Biochemist: How does an antibody grip a patch where arginines and glutamates crowd around exposed backbone? That is the problem posed by this site on the molybdopterin synthase sulfur carrier subunit from Thermoplasmata.

The target is: MKVKLRFYSAHREIVGTREMEIEIEEKATIKDVMRKLIERYPGLRELENSTLYSLNHKYAKGDEELKDGDELAIFPPVEGG

The starting Fv, numbered sequentially along each chain, is: VH: QVQLLESGAELARPGASVKLSCKASGYNFANYYMQWVRQRPGQGLEWIGAIIPGEGHTRYSQKFKGKATLTADTSSSTASMQLSSLASEDSAVYYCARITPEESYWGQGTSVTVSS VL: DIQMTQSPSSLSASLGGKVTITCKANQDILNTLAWYQHKPGKGPRLLIYYASKLQSGISSRFSGSGSGRDYSFSISNLEPEDAATYYCLQVFKMPFTFGGGTKLEIK

Structure prediction before any mutation:
């Protein structure tokens, strides 16, 4: 199944693009996708524990299962400098 | 099919500014960082900085902070770099590039010559 | 910032020979390293990405290896068109940084 990813701030700098589409296995969770992204973009490992998610424009914790056509935003917390 | 077309050669006096442009085609311009690299005569390649179009968020090599200013215009698919307070050491070939960990696309280079 | 130390700065080699160039990072870059060929009047050409993966359309005479902080690049069976300057580039995180380059001459 296919999901659309959007990257912001430090995540975007590491991946090099604002958004991409990926193919994932059935019953994959948000954190499964993040692990796959870290394999492809090792720089994301340093950000893993502080990463926030939005699934279809709603805050998500990372254990949610993804469905075909979902949109997942991947971003850091708001920082004061 | 991705093409990056850079502006023509520049000749400038010390202390002036120049603005180099890079017109992109064949991809979604707003989706990727545009990066800038230079090579001074007889020297190696130096990474200058990058910009993501739209928001205009930038990253600079420390050496080029205050020297280079990156902008991008999504309506024209054009990235630009302004070089300020030009000096002889700024004479170089300047490249725009789209670089990710897996692929890259490069312009042909723009020569900037600073002479009195 | 990540620093890349490339050596040697220049090489001279014979046709049909083999050369090896090295890059050392000042921190682990997890194989997120590219090797470029650069000839005057042209943009740099990507040869190797992720330290060891050959870019589409690039001759298998080019190869890369290494991990962590230490990386190598080799050209086998040298041909006249291999005369160029070669660079490593870490693309692990911005600011990206080039090695100092290696000028290869074919004699």
């Amino acid at each position: 199944m296919k999901v659309k990813l959007r990257f912001y701030s430090a995540h975007r700098e590491i991946v090099g693009t604002r958004e991409m589409e990926i193919e994932i296995e059935e019953k994959a969770t948000i954190k499964d996708v993040m692990r796959k992204l870290i394999e492809r973009y090792p720089g994301l490992r340093e950000l893993e524990n502080s990463t926030l998610y939005s699934l279809n424009h709603k805050y998500a914790k990372g254990d949610e299962e993804l469905k075909d056509g979902d949109e997942l935003a991947i971003f850091p917390p708001v920082e004061g400098g | 099919q991705v093409q990056l077309l850079e502006s023509g050669a520049e000749l400038a006096r010390p202390g002036a500014s120049v603005k180099l442009s890079c017109k992109a085609s064949g991809y979604n311009f707003a989706n990727y960082y545009m990066q800038w690299v230079r090579q001074r005569p007889g020297q190696g390649l130096e990474w200058i900085g990058a910009i993501i179009p739209g928001e205009g968020h930038t990253r600079y090599s420390q050496k080029f902070k205050g020297k280079a200013t990156l902008t991008a215009d999504t309506s024209s698919s054009t990235a630009s770099m302004q070089l300020s307070s030009l000096a002889s050491e700024d004479s170089a070939v300047y490249y725009c590039a789209r670089i990710t960990p897996e692929e890259s696309y490069w312009g042909q280079g723009t020569s900037v010559t600073v002479s009195s | 910032d990540i620093q890349m130390t490339q050596s040697p700065s220049s090489l001279s080699a014979s046709l049909g020979g083999k050369v090896t160039i090295t890059c050392k990072a000042n921190q682990d870059i997890l194989n997120t390293l590219a090797w470029y060929q650069h000839k005057p009047g042209k943009g740099p050409r990507l040869l190797i990405y992720y330290a060891s993966k050959l870019q589409s359309g690039i001759s298998s005479r080019f190869s890369g290896s290494g991990s962590g902080r230490d990386y190598s690049f080799s050209i086998s069976n040298l041909e006249p068109e291999d005369a160029a300057t070669y660079y490593c580039l870490q693309v692990f995180k911005m600011p990206f940084t080039f090695g100092g380059g290696t000028k290869l001459e074919i004699k």

Structural biologist: Every structure and outcome here is computed, not measured at the bench. Initially, the heavy-chain loops meet the target's R12 to E19 stretch and reach R40 and Y41, while the light-chain loops lie mainly around target P42.

Biochemist: In the first trial, do heavy-chain H57E and P101L with light-chain L30Y strengthen, weaken or preserve binding?

Structural biologist: They weaken it, by this prediction, so the start remains the parent, our running best. Heavy-chain E57 gains a salt bridge to target R12, heavy-chain L101 still rests on Y41, and light-chain Y30 hydrogen-bonds to E46. However, hydrogen bonds elsewhere to target R12 and R18 disappear, which may outweigh the gains.

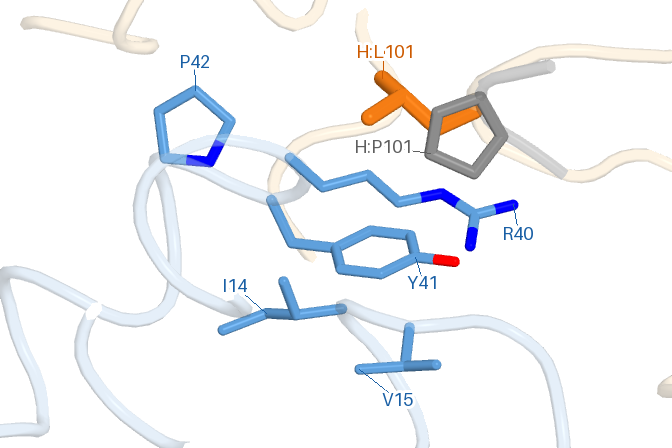
Heavy-chain P101L near target R40, Y41 and P42, with the old side chain gray, the new one orange and the target blue. These views use one predicted model apiece and draw its polar contacts as dashes; the discussion ignores those that don't recur across predictions.

Biochemist: Would you expect heavy-chain N31D and T100R with light-chain F92L to destabilise the complex?

Structural biologist: No, it is likely much more stable, and this becomes the parent. In CDR-H1, D31 keeps the asparagine's backbone bonds and adds a salt bridge to target R18, despite nearby E19. In CDR-H3, where threonine only grazes the target, R100 hydrogen-bonds to Y41 and the V15 backbone. Light-chain L92 extends packing from target G43 to P42. The credit cannot be divided among them.

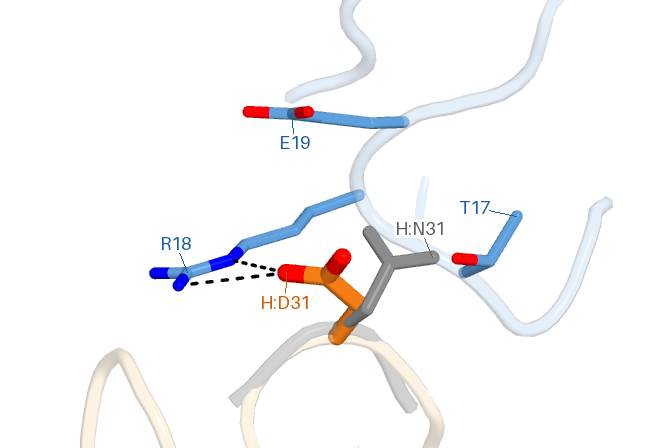
Heavy-chain N31D beside target T17, R18 and E19.

Biochemist: Hypothetically, would heavy-chain Y33E and I52W with light-chain L30G make binding worse or better?

Structural biologist: Far worse, as modelled, with no reliable placement of the antibody. In the parent, heavy-chain Y33 and I52 lie against target R12, and light-chain L30 against P42 and R45. Disturbing that packing is a plausible cause.

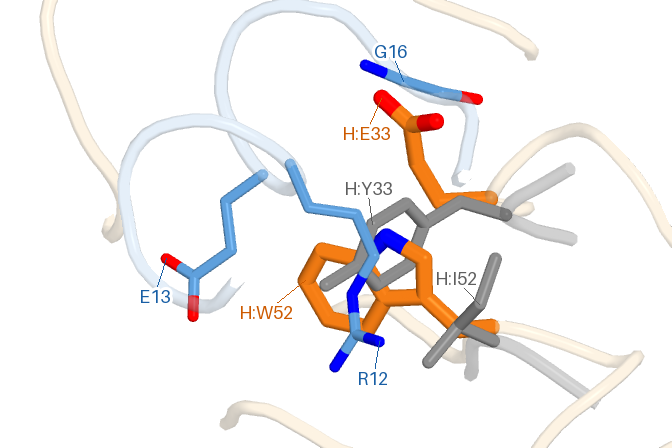
Heavy-chain Y33E and I52W with target R12, E13 and G16.

Biochemist: Summarise the consequence of heavy-chain E55Y alone.

Structural biologist: Greatly reduced predicted binding. This CDR-H2 glutamate leans on target R12 and pairs with R18, whereas tyrosine hardly reaches either. I infer that these arginines favor a negative charge here.

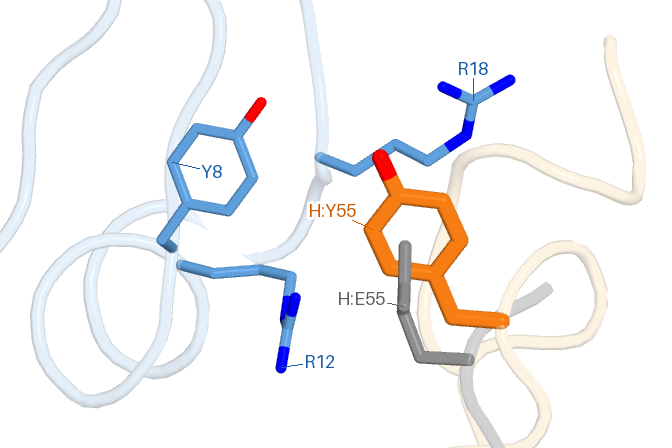
Heavy-chain E55Y near target Y8, R12 and R18.

Biochemist: What is your estimate for heavy-chain R100T and P101L with light-chain L30S?

Structural biologist: Binding is predicted to weaken sharply. Threonine is probably too short for the arginine's bonds to target V15 and Y41, and serine offers P42 less surface than leucine. The modelled arrangement is too uncertain to confirm either idea.

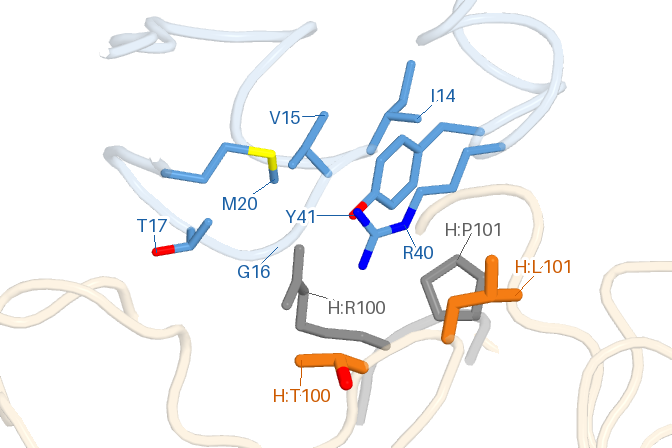
Heavy-chain R100T and P101L with target V15, G16 and Y41.

Biochemist: Would heavy-chain D31V and Y33Q with light-chain T32S destabilise the complex?

Structural biologist: Yes, a large loss of stability is expected. Heavy-chain V31 retains the backbone bonds but cannot form a salt bridge with target R18. Heavy-chain Q33 bonds to the target's E13 and G16 backbone but gives up the tyrosine's hold on R12. Light-chain position 32 stays marginal, so I suspect the heavy-chain mutations.

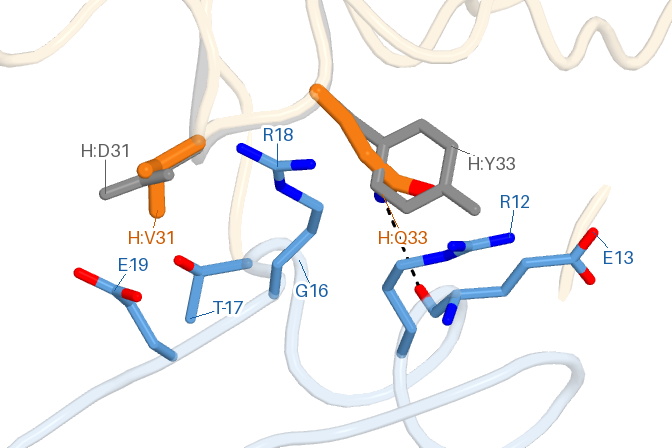
Heavy-chain D31V and Y33Q with target R12, E13, G16 and R18.

Biochemist: Would binding be better or worse with heavy-chain R100E and P101V plus light-chain L30Y?

Structural biologist: Neither, by prediction, so the parent stays. Heavy-chain E100 loses the arginine's hydrogen bonds, while heavy-chain V101 still touches target Y41. Light-chain Y30 adds a hydrogen bond to target R45, and heavy-chain H57 settles against R12. Gains may offset losses, or the arginine may matter less than its contacts suggest.

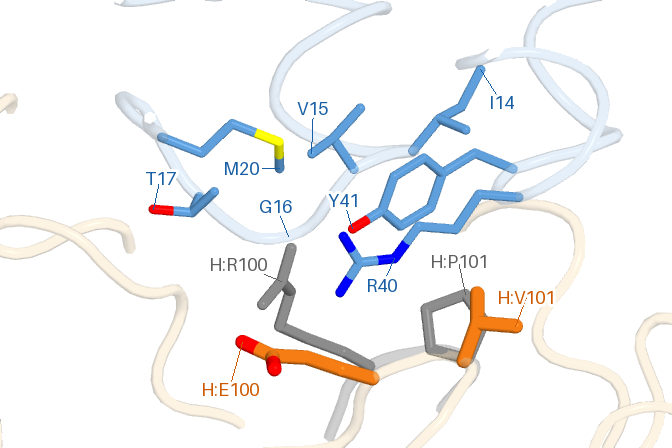
Heavy-chain R100E and P101V near target V15, G16 and Y41.

Biochemist: How would you sum up light-chain L92V?

Structural biologist: Essentially unaltered predicted binding, and leucine is kept. The shorter valine gives up packing against target P42 and G43, only brushing I14 and G43, so this CDR-L3 contact seems to contribute little.

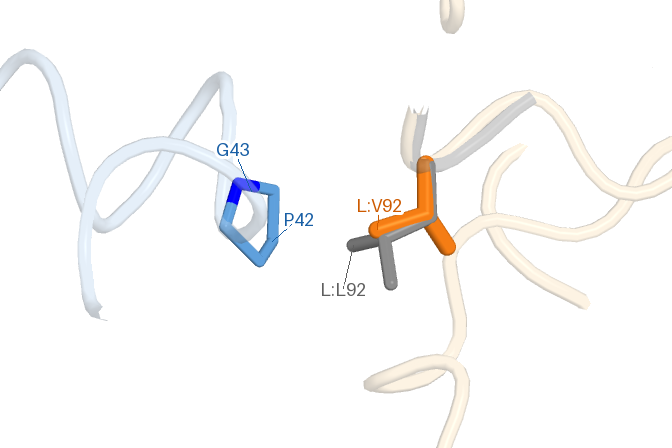
Light-chain L92V beside target P42 and G43.

Biochemist: Do heavy-chain I52F and E55D with light-chain F96L strengthen, weaken or preserve binding?

Structural biologist: They strengthen it, by this prediction, and all are carried forward. Heavy-chain F52 spans target R12 and R18, where isoleucine meets only R12; aromatic rings generally suit arginine's flat charged group. Heavy-chain D55 shifts the salt bridge from target R18 to R12. Light-chain position 96 has no persistent target contact either way, though an indirect effect is possible.

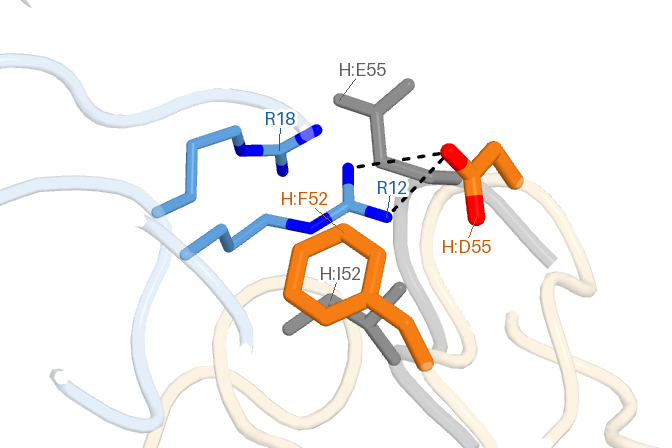
Heavy-chain I52F and E55D with target R12 and R18.

Biochemist: Do you expect heavy-chain D55R, P101I and E102D to unsettle the complex?

Structural biologist: Yes, it is likely severely destabilised, and no dependable structure emerges. Arginine replaces the acid paired with target R12, inviting repulsion. The shorter aspartate might also miss the glutamate's bonds to target R40 and Y41, and replacing proline could reshape CDR-H3.

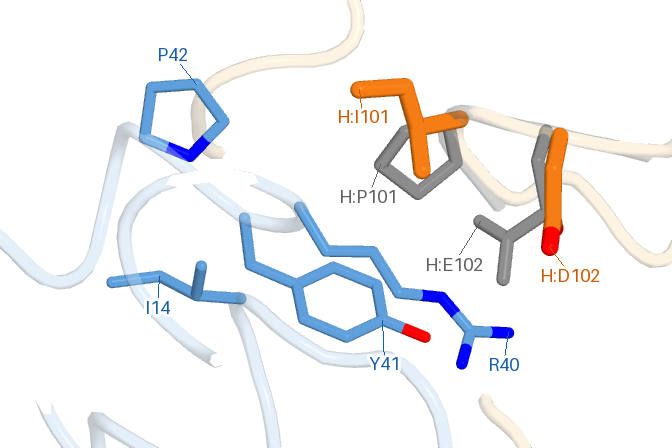
Heavy-chain P101I and E102D, overlaid on the parent's pose, near target R40 and Y41.

Biochemist: Suppose the mutations are heavy-chain Y33Q, F52E and R100Y. Worse or better?

Structural biologist: Much worse in the prediction, which cannot place the antibody with any certainty. The parent's rings against target R12 are removed, along with the arginine that bonds to V15 and Y41. Any of these losses could contribute.

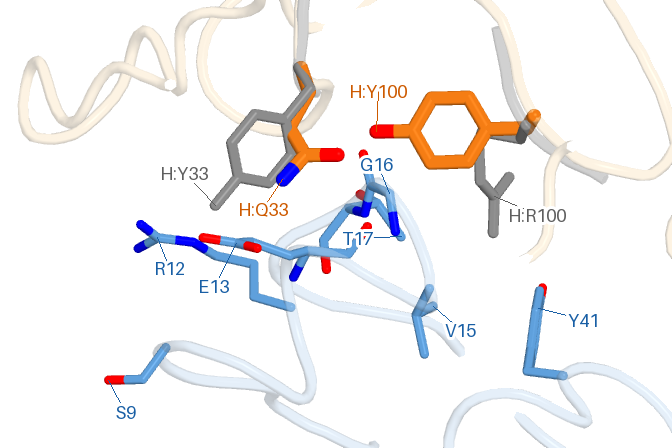
Heavy-chain R100Y and Y33Q, overlaid on the parent's pose, with target R12, G16 and Y41.

Biochemist: What is the consequence of light-chain K93R?

Structural biologist: About the same computed binding, so lysine stays. Its salt bridge to target E46 goes, and arginine merely skims I14. That bridge appears dispensable, as ion pairs exposed to water often are.

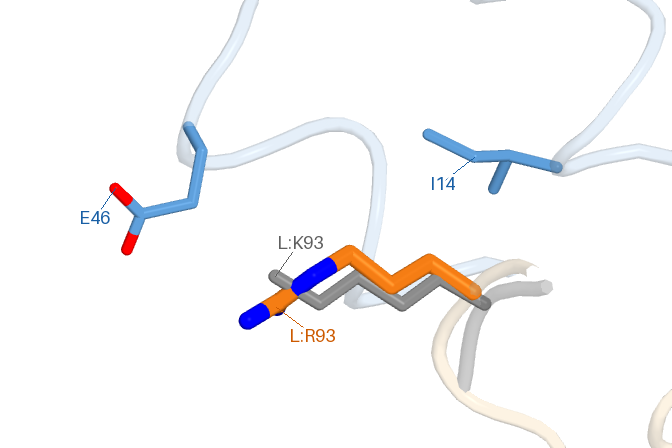
Light-chain K93R near target I14 and E46.

Biochemist: Your best estimate for heavy-chain Y33W?

Structural biologist: It greatly weakens predicted binding. Tryptophan keeps the contacts with target E13 and G16, but trades tyrosine's packing and hydrogen bond with R12 for a bond to that residue's backbone. Being aromatic is apparently not enough; tyrosine's size and hydroxyl may both count.

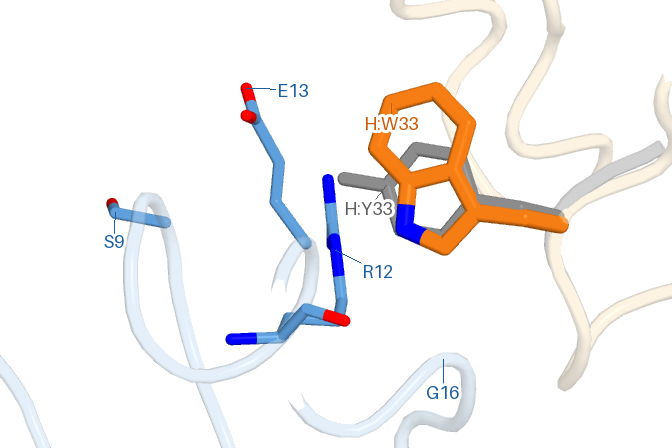
Heavy-chain Y33W beside target R12, E13 and G16.

Biochemist: Would light-chain L30Y on its own destabilise the complex?

Structural biologist: No, the complex is likely stabilised, and this becomes the parent. Both residues lie against target P42 and R45, so the contacts do not explain the gain. A broad ring may simply cover proline and arginine better.

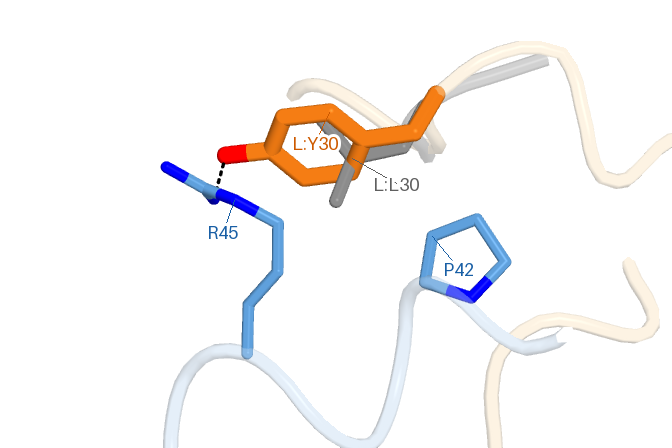
Light-chain L30Y with target P42 and R45.

Biochemist: Would heavy-chain D31Q and F52W with light-chain Y50D bind worse or better?

Structural biologist: Far worse, as computed. Heavy-chain Q31 loses the salt bridge and backbone bond to target R18, and heavy-chain Y33 loses its backbone bond to G16. Heavy-chain W52 adds contact with target T17, while light-chain D50 swaps packing and a hydrogen bond at R40 for a salt bridge. These additions seemingly cannot repay the disrupted backbone pairing.

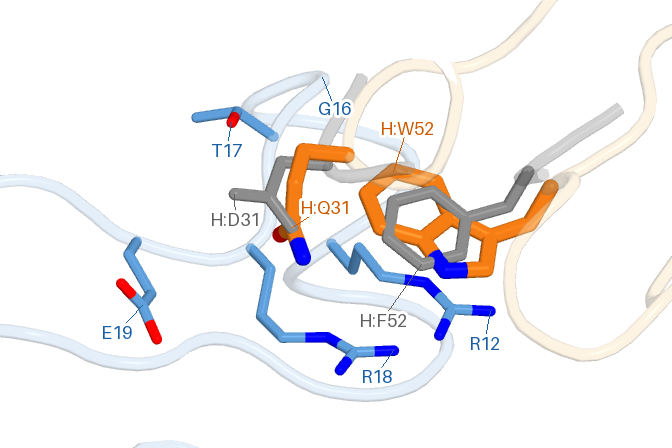
Heavy-chain D31Q and F52W near target R12, T17 and R18.

Biochemist: Which design comes out best overall?

Structural biologist: The one carrying heavy-chain N31D, I52F, E55D and T100R with light-chain L30Y, F92L and F96L. It is predicted to bind far better than the start, with a confidently modelled interface.

Its sequence is: VH: QVQLLESGAELARPGASVKLSCKASGYNFADYYMQWVRQRPGQGLEWIGAIFPGDGHTRYSQKFKGKATLTADTSSSTASMQLSSLASEDSAVYYCARIRPEESYWGQGTSVTVSS VL: DIQMTQSPSSLSASLGGKVTITCKANQDIYNTLAWYQHKPGKGPRLLIYYASKLQSGISSRFSGSGSGRDYSFSISNLEPEDAATYYCLQVLKMPLTFGGGTKLEIK

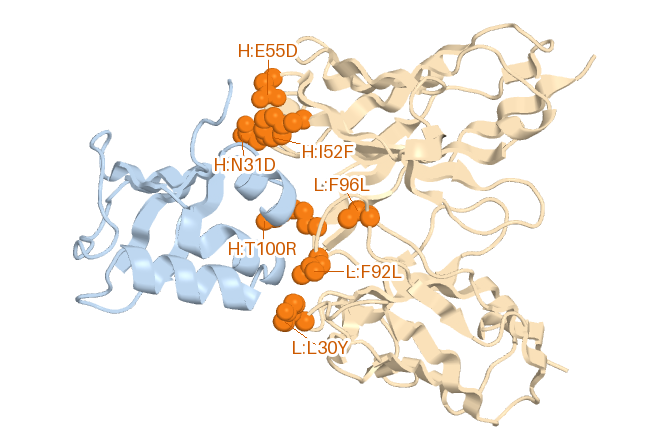
The whole final complex, with the target pale blue, the binder pale orange and side chains that differ from the start as orange spheres.

Biochemist: So what does this target want from a binder?

Structural biologist: The predictions favor acids and aromatic rings around target R12 and R18, with CDR-H1 pairing to the backbone from G16 to R18. Single mutations give the clearest support to heavy-chain Y33, an acid at heavy-chain 55, and light-chain Y30 over target P42 and R45. Heavy-chain D31 and F52 are favored too, though only as parts of combinations.

Around target R40 and Y41, the favored design uses heavy-chain R100, P101 and E102 with light-chain Y50, but their separate importance is unresolved. Light-chain 92 and 93 tolerate conservative changes. The predictions argue against replacing heavy-chain Y33, even with tryptophan, or removing the acids facing the target's arginines, and a new salt bridge is no assurance of improvement when backbone hydrogen bonds are lost alongside it.